Side-chain changes in a nanobody against RsfS

The target is the ribosomal silencing factor RsfS from a Nitrospinota bacterium. The site spans several beta strands and the neighboring helices and loops, and it presents a mix of aromatic, aliphatic and charged side chains.

Target sequence: MKKDFTPDQKKQIYACYHALMDKKAEEVLVLDLRGISSVADFFVICHGGSQRQVQAISDNVEQAFRSGGVKDYRVEGRETGTWVLMDFHDIVVHVFYHTARAFYALENLWSDARTLEGREIQAWG

Starting nanobody (VHH): QVQLQESGGGLVQAGGSLRLSCAASGSIVSFDSMGWYRQAPGKQRELVAVIIFSLILYADSVKGRFTISRDNAKNTVYLQMDSLRPEDTAVYYCNAIKATDDIYEYWGQGTQVTVSS

Predicted starting complex, target first:
């Protein structure tokens, strides 16, 4: 199912994507789950090349959402930097250390979900 | 070491129900993720349901029919399978993940579920 994006959605997704790219997150995947899952509207999945980079990516993403006014969010796994989950309500972000097998299994759950292209997201900026 | 033990598999008629259990033992008292995979003969193992931290996820093919839950006090994950279909026939595997200095993945030995028409 294809749906338009609201201005707020474009702003949040762009800010998230920019924060990921600023810290050189790899293999960024943005899944549109609207109408498919009630867990979130969007999943963002990526990895970093080191646990310190994963933490840096996660910090930058968290700051971007805080700057955008998101409150009462949850961050799990940050201390180790191996698998960080950040629950910003409508958007859930997973940052993995690159060897994380769960990353590939997780994205296979929604093989019929639309993936947003980086060029599309960047045009929203 | 960490061991995962599945139970609750068996033969059931289509439309029936089964409840799978997977108990973890060993030095790890909590996992960041616990879930269920299945593998039918000649097919790749596929994810059925998983609890990742506080997040619960289901494969499209089982949504509304299967329910995953866990009991942290017993270090056990459950899969309630309702409205079973012949295509649900598979070996069901328990999976657990602990993320510390790396990602450590653990698998059970599997339990057979057979759904007859």

Numbering is sequential along each chain and follows no antibody scheme. However plausible they look, all structures and binding effects here are computed, not measured. Each mutant is made from and compared with the parent sequence, meaning the best design so far.

The mutant combining I52L, F53Y, L57I and D102G is far more likely to bind, by the model, and becomes the parent sequence. In CDR2, Tyr53 keeps phenylalanine's contacts with target Glu76, Gly77, Trp83 and Leu85 and adds a hydrogen bond to the Trp83 backbone. Binder Leu52 stays against target Trp83, while Ile57 keeps target Val39 and Trp110 but lets go of Phe43 and Leu109. In CDR3, glycine replaces an aspartate that only grazed the target. The hydrogen bond is an appealing explanation, but four simultaneous substitutions leave the credit unassigned.

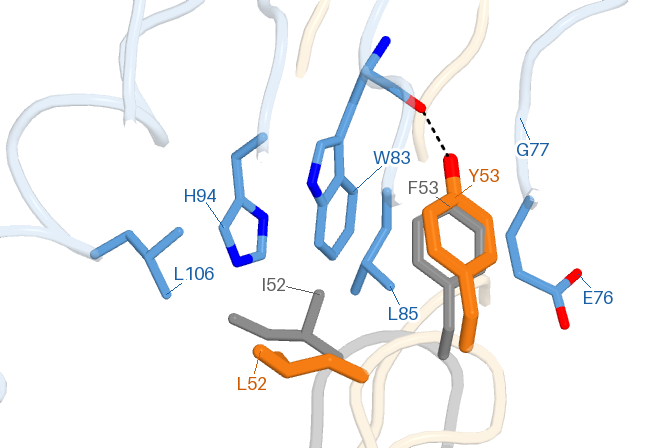
F53Y and I52L, with old side chains gray, new ones orange and target residues, including Glu76, Trp83 and Leu85, blue. Only one of the repeated predictions is pictured each time, with dashes for its possible hydrogen bonds; the discussion ignores those that don't recur across predictions.

Y53N is predicted to destabilize the complex severely, and no reliable binding geometry emerges. Asparagine can form hydrogen bonds, but it probably cannot replace the broad ring that lies across target Glu76, Gly77, Trp83 and Leu85.

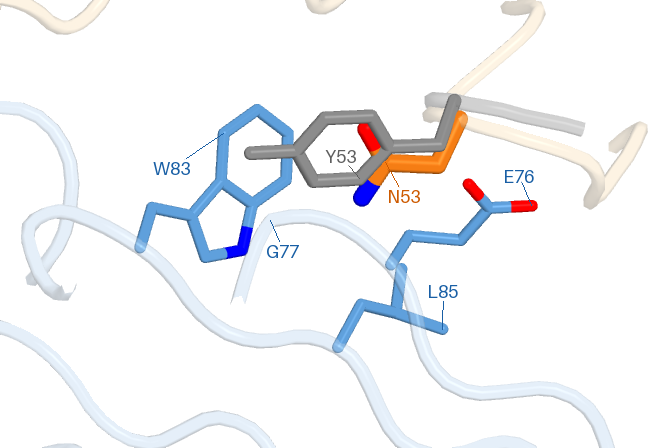
Y53N overlaid on the parent pose, beside target Glu76, Gly77, Trp83 and Leu85.

With S54Y, I56W, A99N and T100S, the nanobody is much less likely to bind, by the model, and cannot be placed with confidence. In the parent sequence, Ser54 hydrogen-bonds to target Arg74 and Glu76, and Ala99 rests on target Trp83. Bulk at the first position or polarity at the second could interfere, though any of the four changes may contribute.

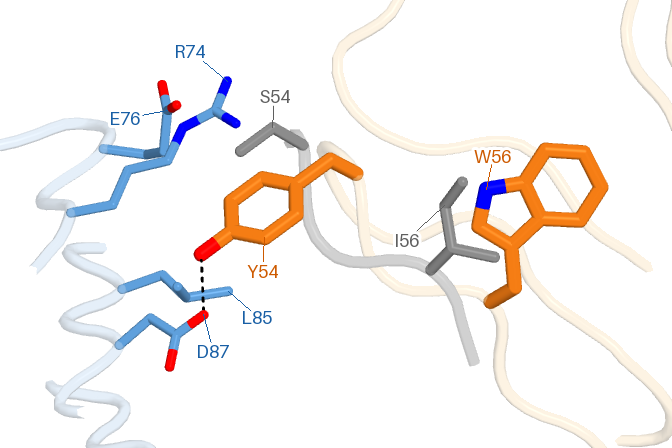
S54Y and I56W near target Arg74, Glu76, Leu85 and Asp87.

The combination L55Y, I56Y, A99K and I103V is predicted to destabilize the complex greatly, leaving its arrangement uncertain. Binder Leu55 normally sits among target Val39, Leu85 and Val92, an aliphatic patch where tyrosine may be too large. Lysine also brings a long, charged chain to where alanine met target Trp83.

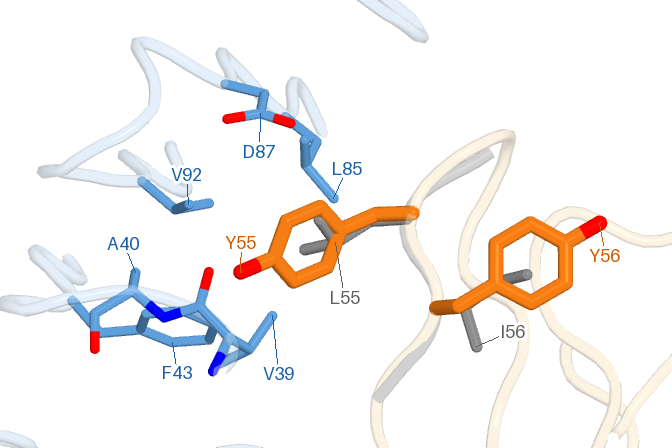
L55Y and I56Y superimposed on the parent pose, with target Val39, Phe43, Leu85 and Val92.

A99E makes binding far less likely, by the model, with no dependable structure to inspect. The binder's alanine offers just a methyl group to target Trp83. A carboxylate there would plausibly be crowded or stripped of water without a compensating partner.

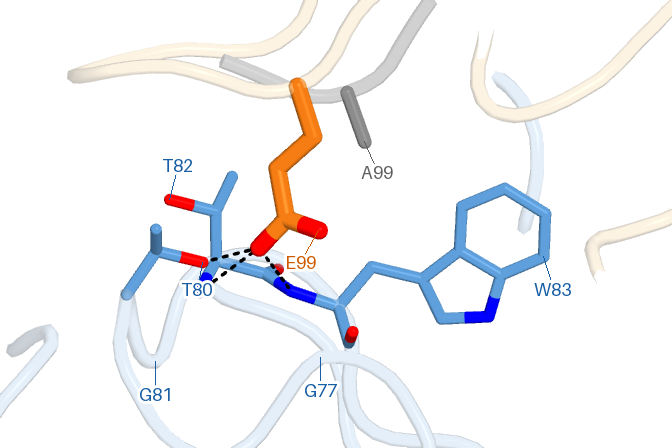
A99E beside target Thr80, Thr82 and Trp83.

Together, L52I, S54N, L55E and A99W are predicted to destabilize the complex strongly, and the mutant finds no convincing fit. Binder Glu55 would bring charge to the nonpolar patch around target Val39 and Leu85, and binder Trp99 needs much more room than alanine. Their effects cannot be separated from those of the other two substitutions.

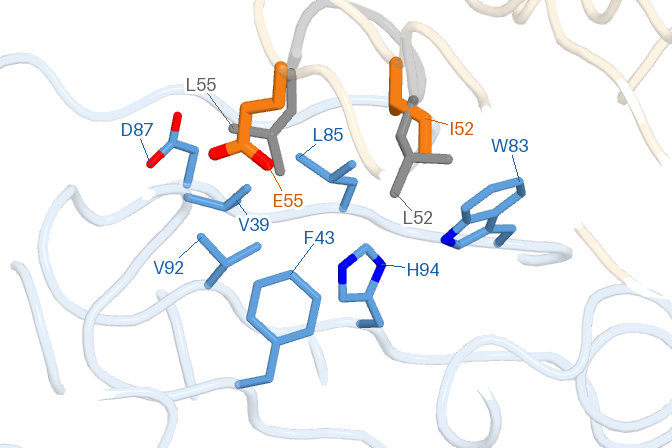
L55E and L52I among target Val39, Phe43, Trp83 and Leu85.

A mutant carrying L52V, I97H, T100I and D101F is far less likely to bind, by the model, and its placement is unresolved. Valine shortens a side chain that reaches target Trp83. Binder Thr100 bonds to target Thr82 through backbone, and binder Ile97 and Asp101 make only glancing contact, so the old interactions identify no clear culprit.

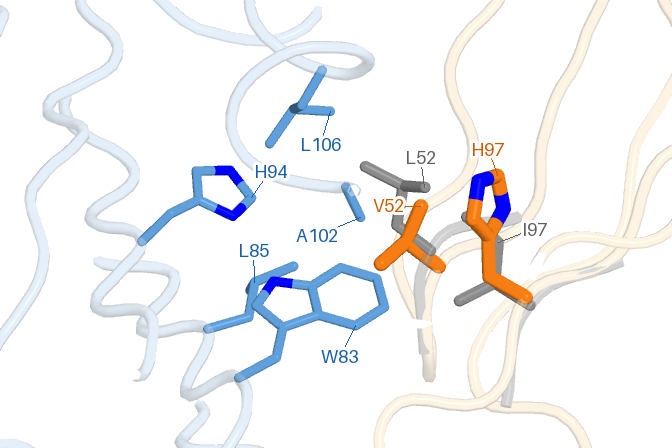
L52V and I97H laid over the parent pose, near target Trp83, Leu85 and Leu106.

I97F is predicted to destabilize the complex. Binder Ile97 only brushes target Trp83, whereas phenylalanine presses against target Trp83 and Phe103, and binder Ala99 picks up target Thr82. These contacts do not explain the loss, a reminder that extra packing need not improve a design.

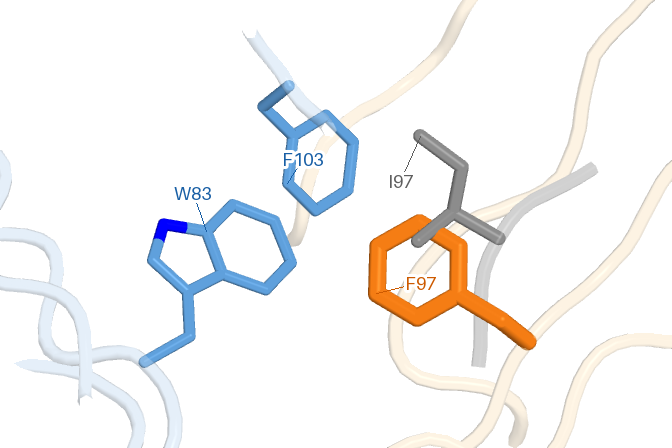
I97F with target Trp83 and Phe103.

By the model, L52Y leaves the nanobody much less likely to bind, with no well-defined complex. Binder Leu52 already lies against target Trp83, and a longer, rigid ring with a polar tip may not fit the same space.

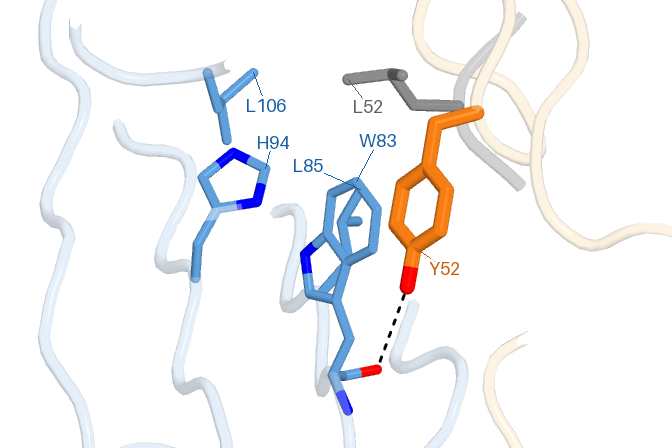
L52Y near target Trp83, Leu85, His94 and Leu106.

For L52S, Y53R, S54I and G102S, the prediction is a large destabilization, without a trustworthy structure. This set removes the leucine and tyrosine that meet target Trp83, along with the serine hydroxyl facing target Arg74 and Glu76. Losing several complementary CDR2 groups at once is the likely problem.

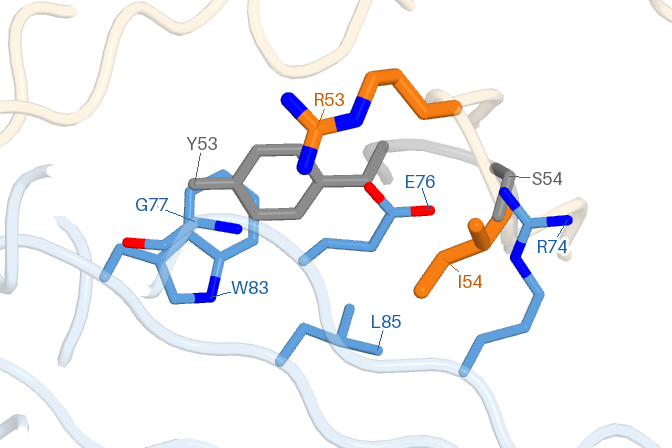
Y53R and S54I overlaid on the parent pose, with target Arg74, Glu76 and Trp83.

The Y53S, L55F, D101E and I103E mutant is far less likely to bind, by the model, and has no reliable orientation. Serine gives up the ring at binder position 53, and glutamate replaces an isoleucine that touches target Thr82, Trp83, Ala100 and Ala102. Both plausibly cost nonpolar packing, though neither is tested alone.

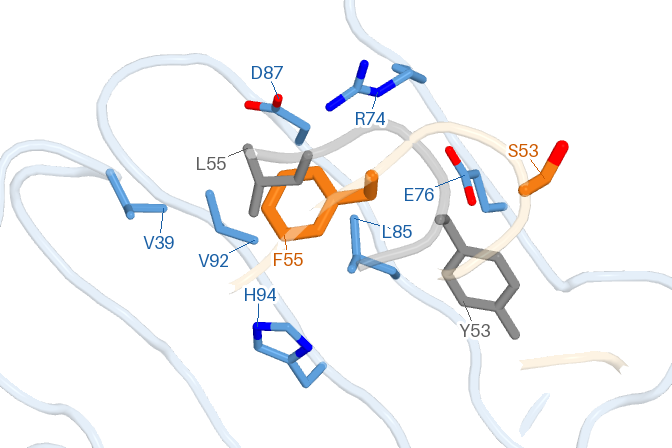
L55F and Y53S near target Val39, Glu76, Leu85 and Val92.

I103R is predicted to destabilize the complex. Arginine gives up isoleucine's packing and merely skims target Phe103. The backbone hydrogen bond between binder Thr100 and target Thr82 also disappears, although binder Asp32 gains contact with target Trp83. A flexible, charged chain seems poorly suited to seating CDR3 on this largely nonpolar surface.

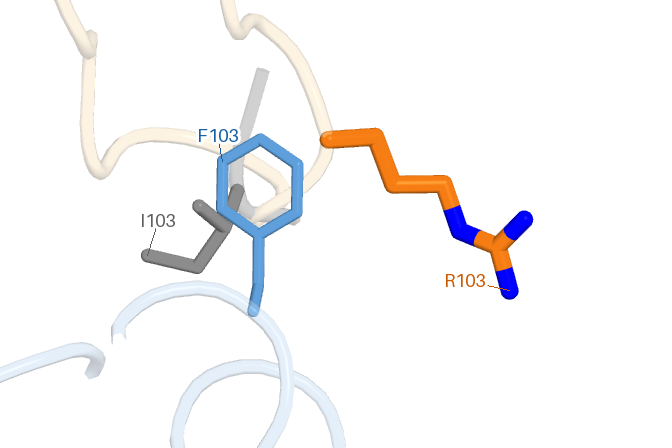
I103R beside target Phe103, with the parent binder laid onto the mutant's pose.

I103L is predicted to stabilize the complex and is carried into the parent sequence. Leucine keeps target Ala100 but trades Thr82, Trp83 and Ala102 for the target's helical aromatics, Phe103 and Tyr104. Binder Ala99 also regains target Thr82, and binder Asp101 recovers a backbone hydrogen bond to target Gln51, both present in the starting design. Moving the branch point one carbon outward may let the side chain reach those rings while the loop settles.

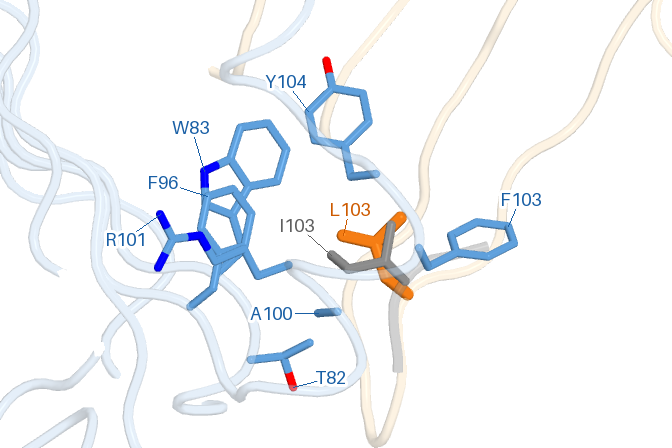
I103L among target Thr82, Trp83, Ala100, Phe103 and Tyr104.

With Y53F, binding is less likely, by the model. The ring still meets target Glu76, Gly77, Trp83 and Leu85, but the hydrogen bond to the Trp83 backbone is gone. This reversion isolates the hydroxyl and suggests that it supplied part of the first mutant's gain.

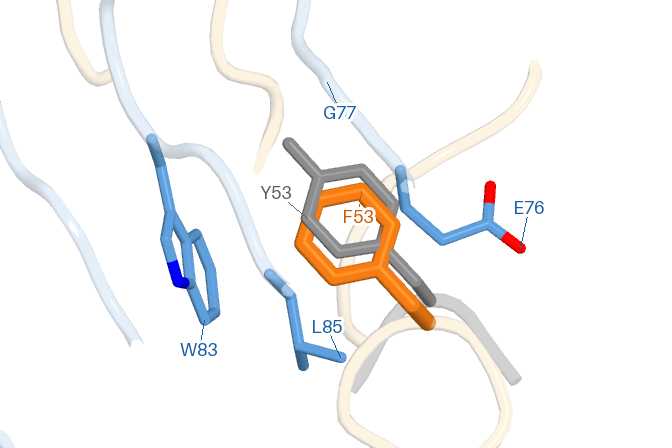
Y53F against target Glu76, Gly77, Trp83 and Leu85.

Combining S33Y, L52D, I57V and G102L is predicted to destabilize the complex sharply, and no credible arrangement is found. Aspartate puts a charge where binder Leu52 now contacts target Trp83 and Leu106, while tyrosine enlarges binder Ser33, another neighbor of that tryptophan. Valine trims binder Ile57, which now meets target Val39, Phe43 and Trp110. Any of these could matter.

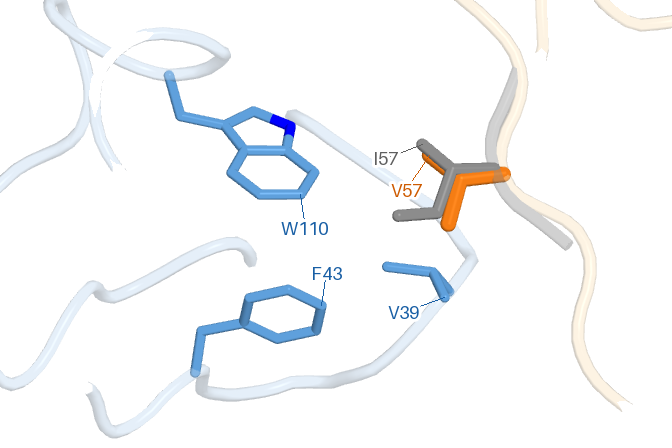
I57V superimposed on the parent pose, with target Val39, Phe43 and Trp110.

Y53H is much less likely to bind, by the model. Histidine keeps the hydrogen bond to the target's Trp83 backbone and most of the packing, but loses target Gly77. A few contacts appear elsewhere, while binder Leu55, Ile97 and Asp101 lose their links to target Phe43, Tyr104 and Gln51, respectively. The hydrogen bond alone is apparently not enough, and the smaller, more polar ring may shift the wider interface.

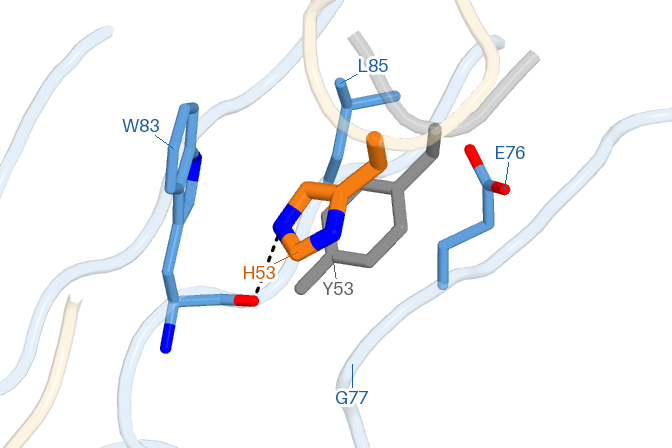
Y53H beside target Glu76, Gly77, Trp83 and Leu85.

A large destabilization is predicted for L103V. Valine retains target Ala100 but misses target Phe103 and Tyr104, and the binder also loses contacts with target Phe43 and Gln51. Like isoleucine, valine branches next to the backbone, so reach and shape seem to matter here as well as hydrophobicity.

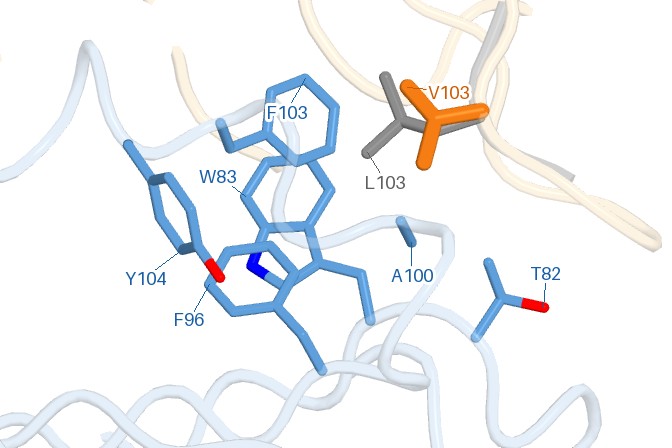
L103V near target Trp83, Ala100, Phe103 and Tyr104.

I57K makes the nanobody far less likely to bind, by the model, and its position on the target is uncertain. Binder Ile57 nestles against target Val39, Phe43 and Trp110, a hydrophobic cluster that probably offers too little compensation for burying lysine's charge.

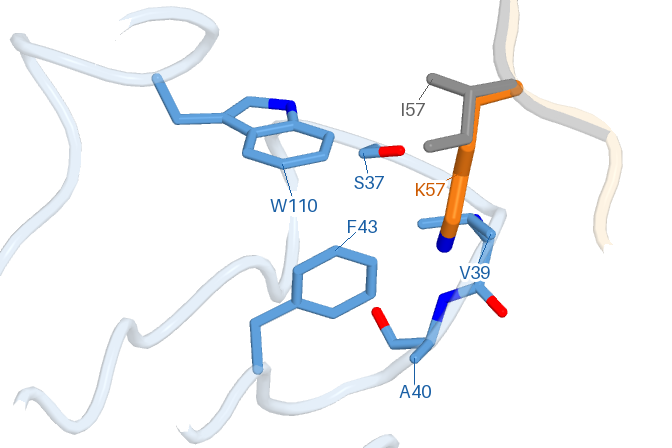
I57K laid over the parent pose, beside target Val39, Phe43 and Trp110.

The best design overall carries I52L, F53Y, L57I, D102G and I103L. By the model, it is far more likely to bind than the starting nanobody, although confidence in its predicted interface is only moderate.

Final sequence: QVQLQESGGGLVQAGGSLRLSCAASGSIVSFDSMGWYRQAPGKQRELVAVILYSLIIYADSVKGRFTISRDNAKNTVYLQMDSLRPEDTAVYYCNAIKATDGLYEYWGQGTQVTVSS

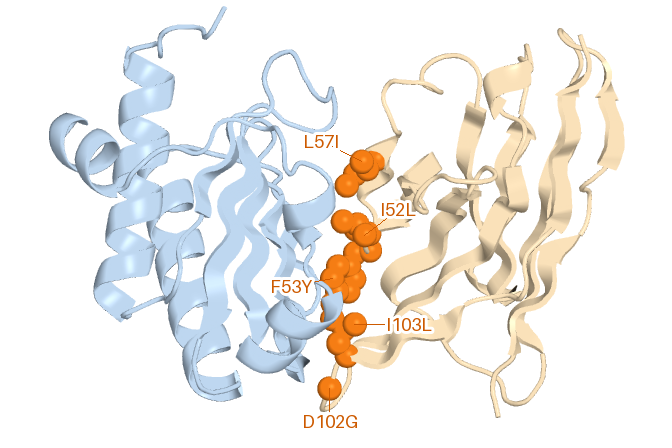
The whole final complex, with the target pale blue, the binder pale orange and side chains that differ from the start as orange spheres.

The predictions favor a binder that surrounds target Trp83 and covers the nonpolar patches on either side. The clearest preferences are tyrosine at binder position 53, supplying both a broad ring and a hydrogen bond to the target backbone, and leucine at position 103, reaching target Phe103 and Tyr104. Aliphatic side chains at binder positions 52 and 57 and alanine at 99 complete the packing. Binder Leu55 and Ser54, the latter facing target Arg74 and Glu76, also look worth keeping, though they were changed only in combination.

The same predictions argue against charge at binder positions 57, 99 and 103, against the aromatic replacements tried at 52 and 97, and against smaller side chains at 53 and 103.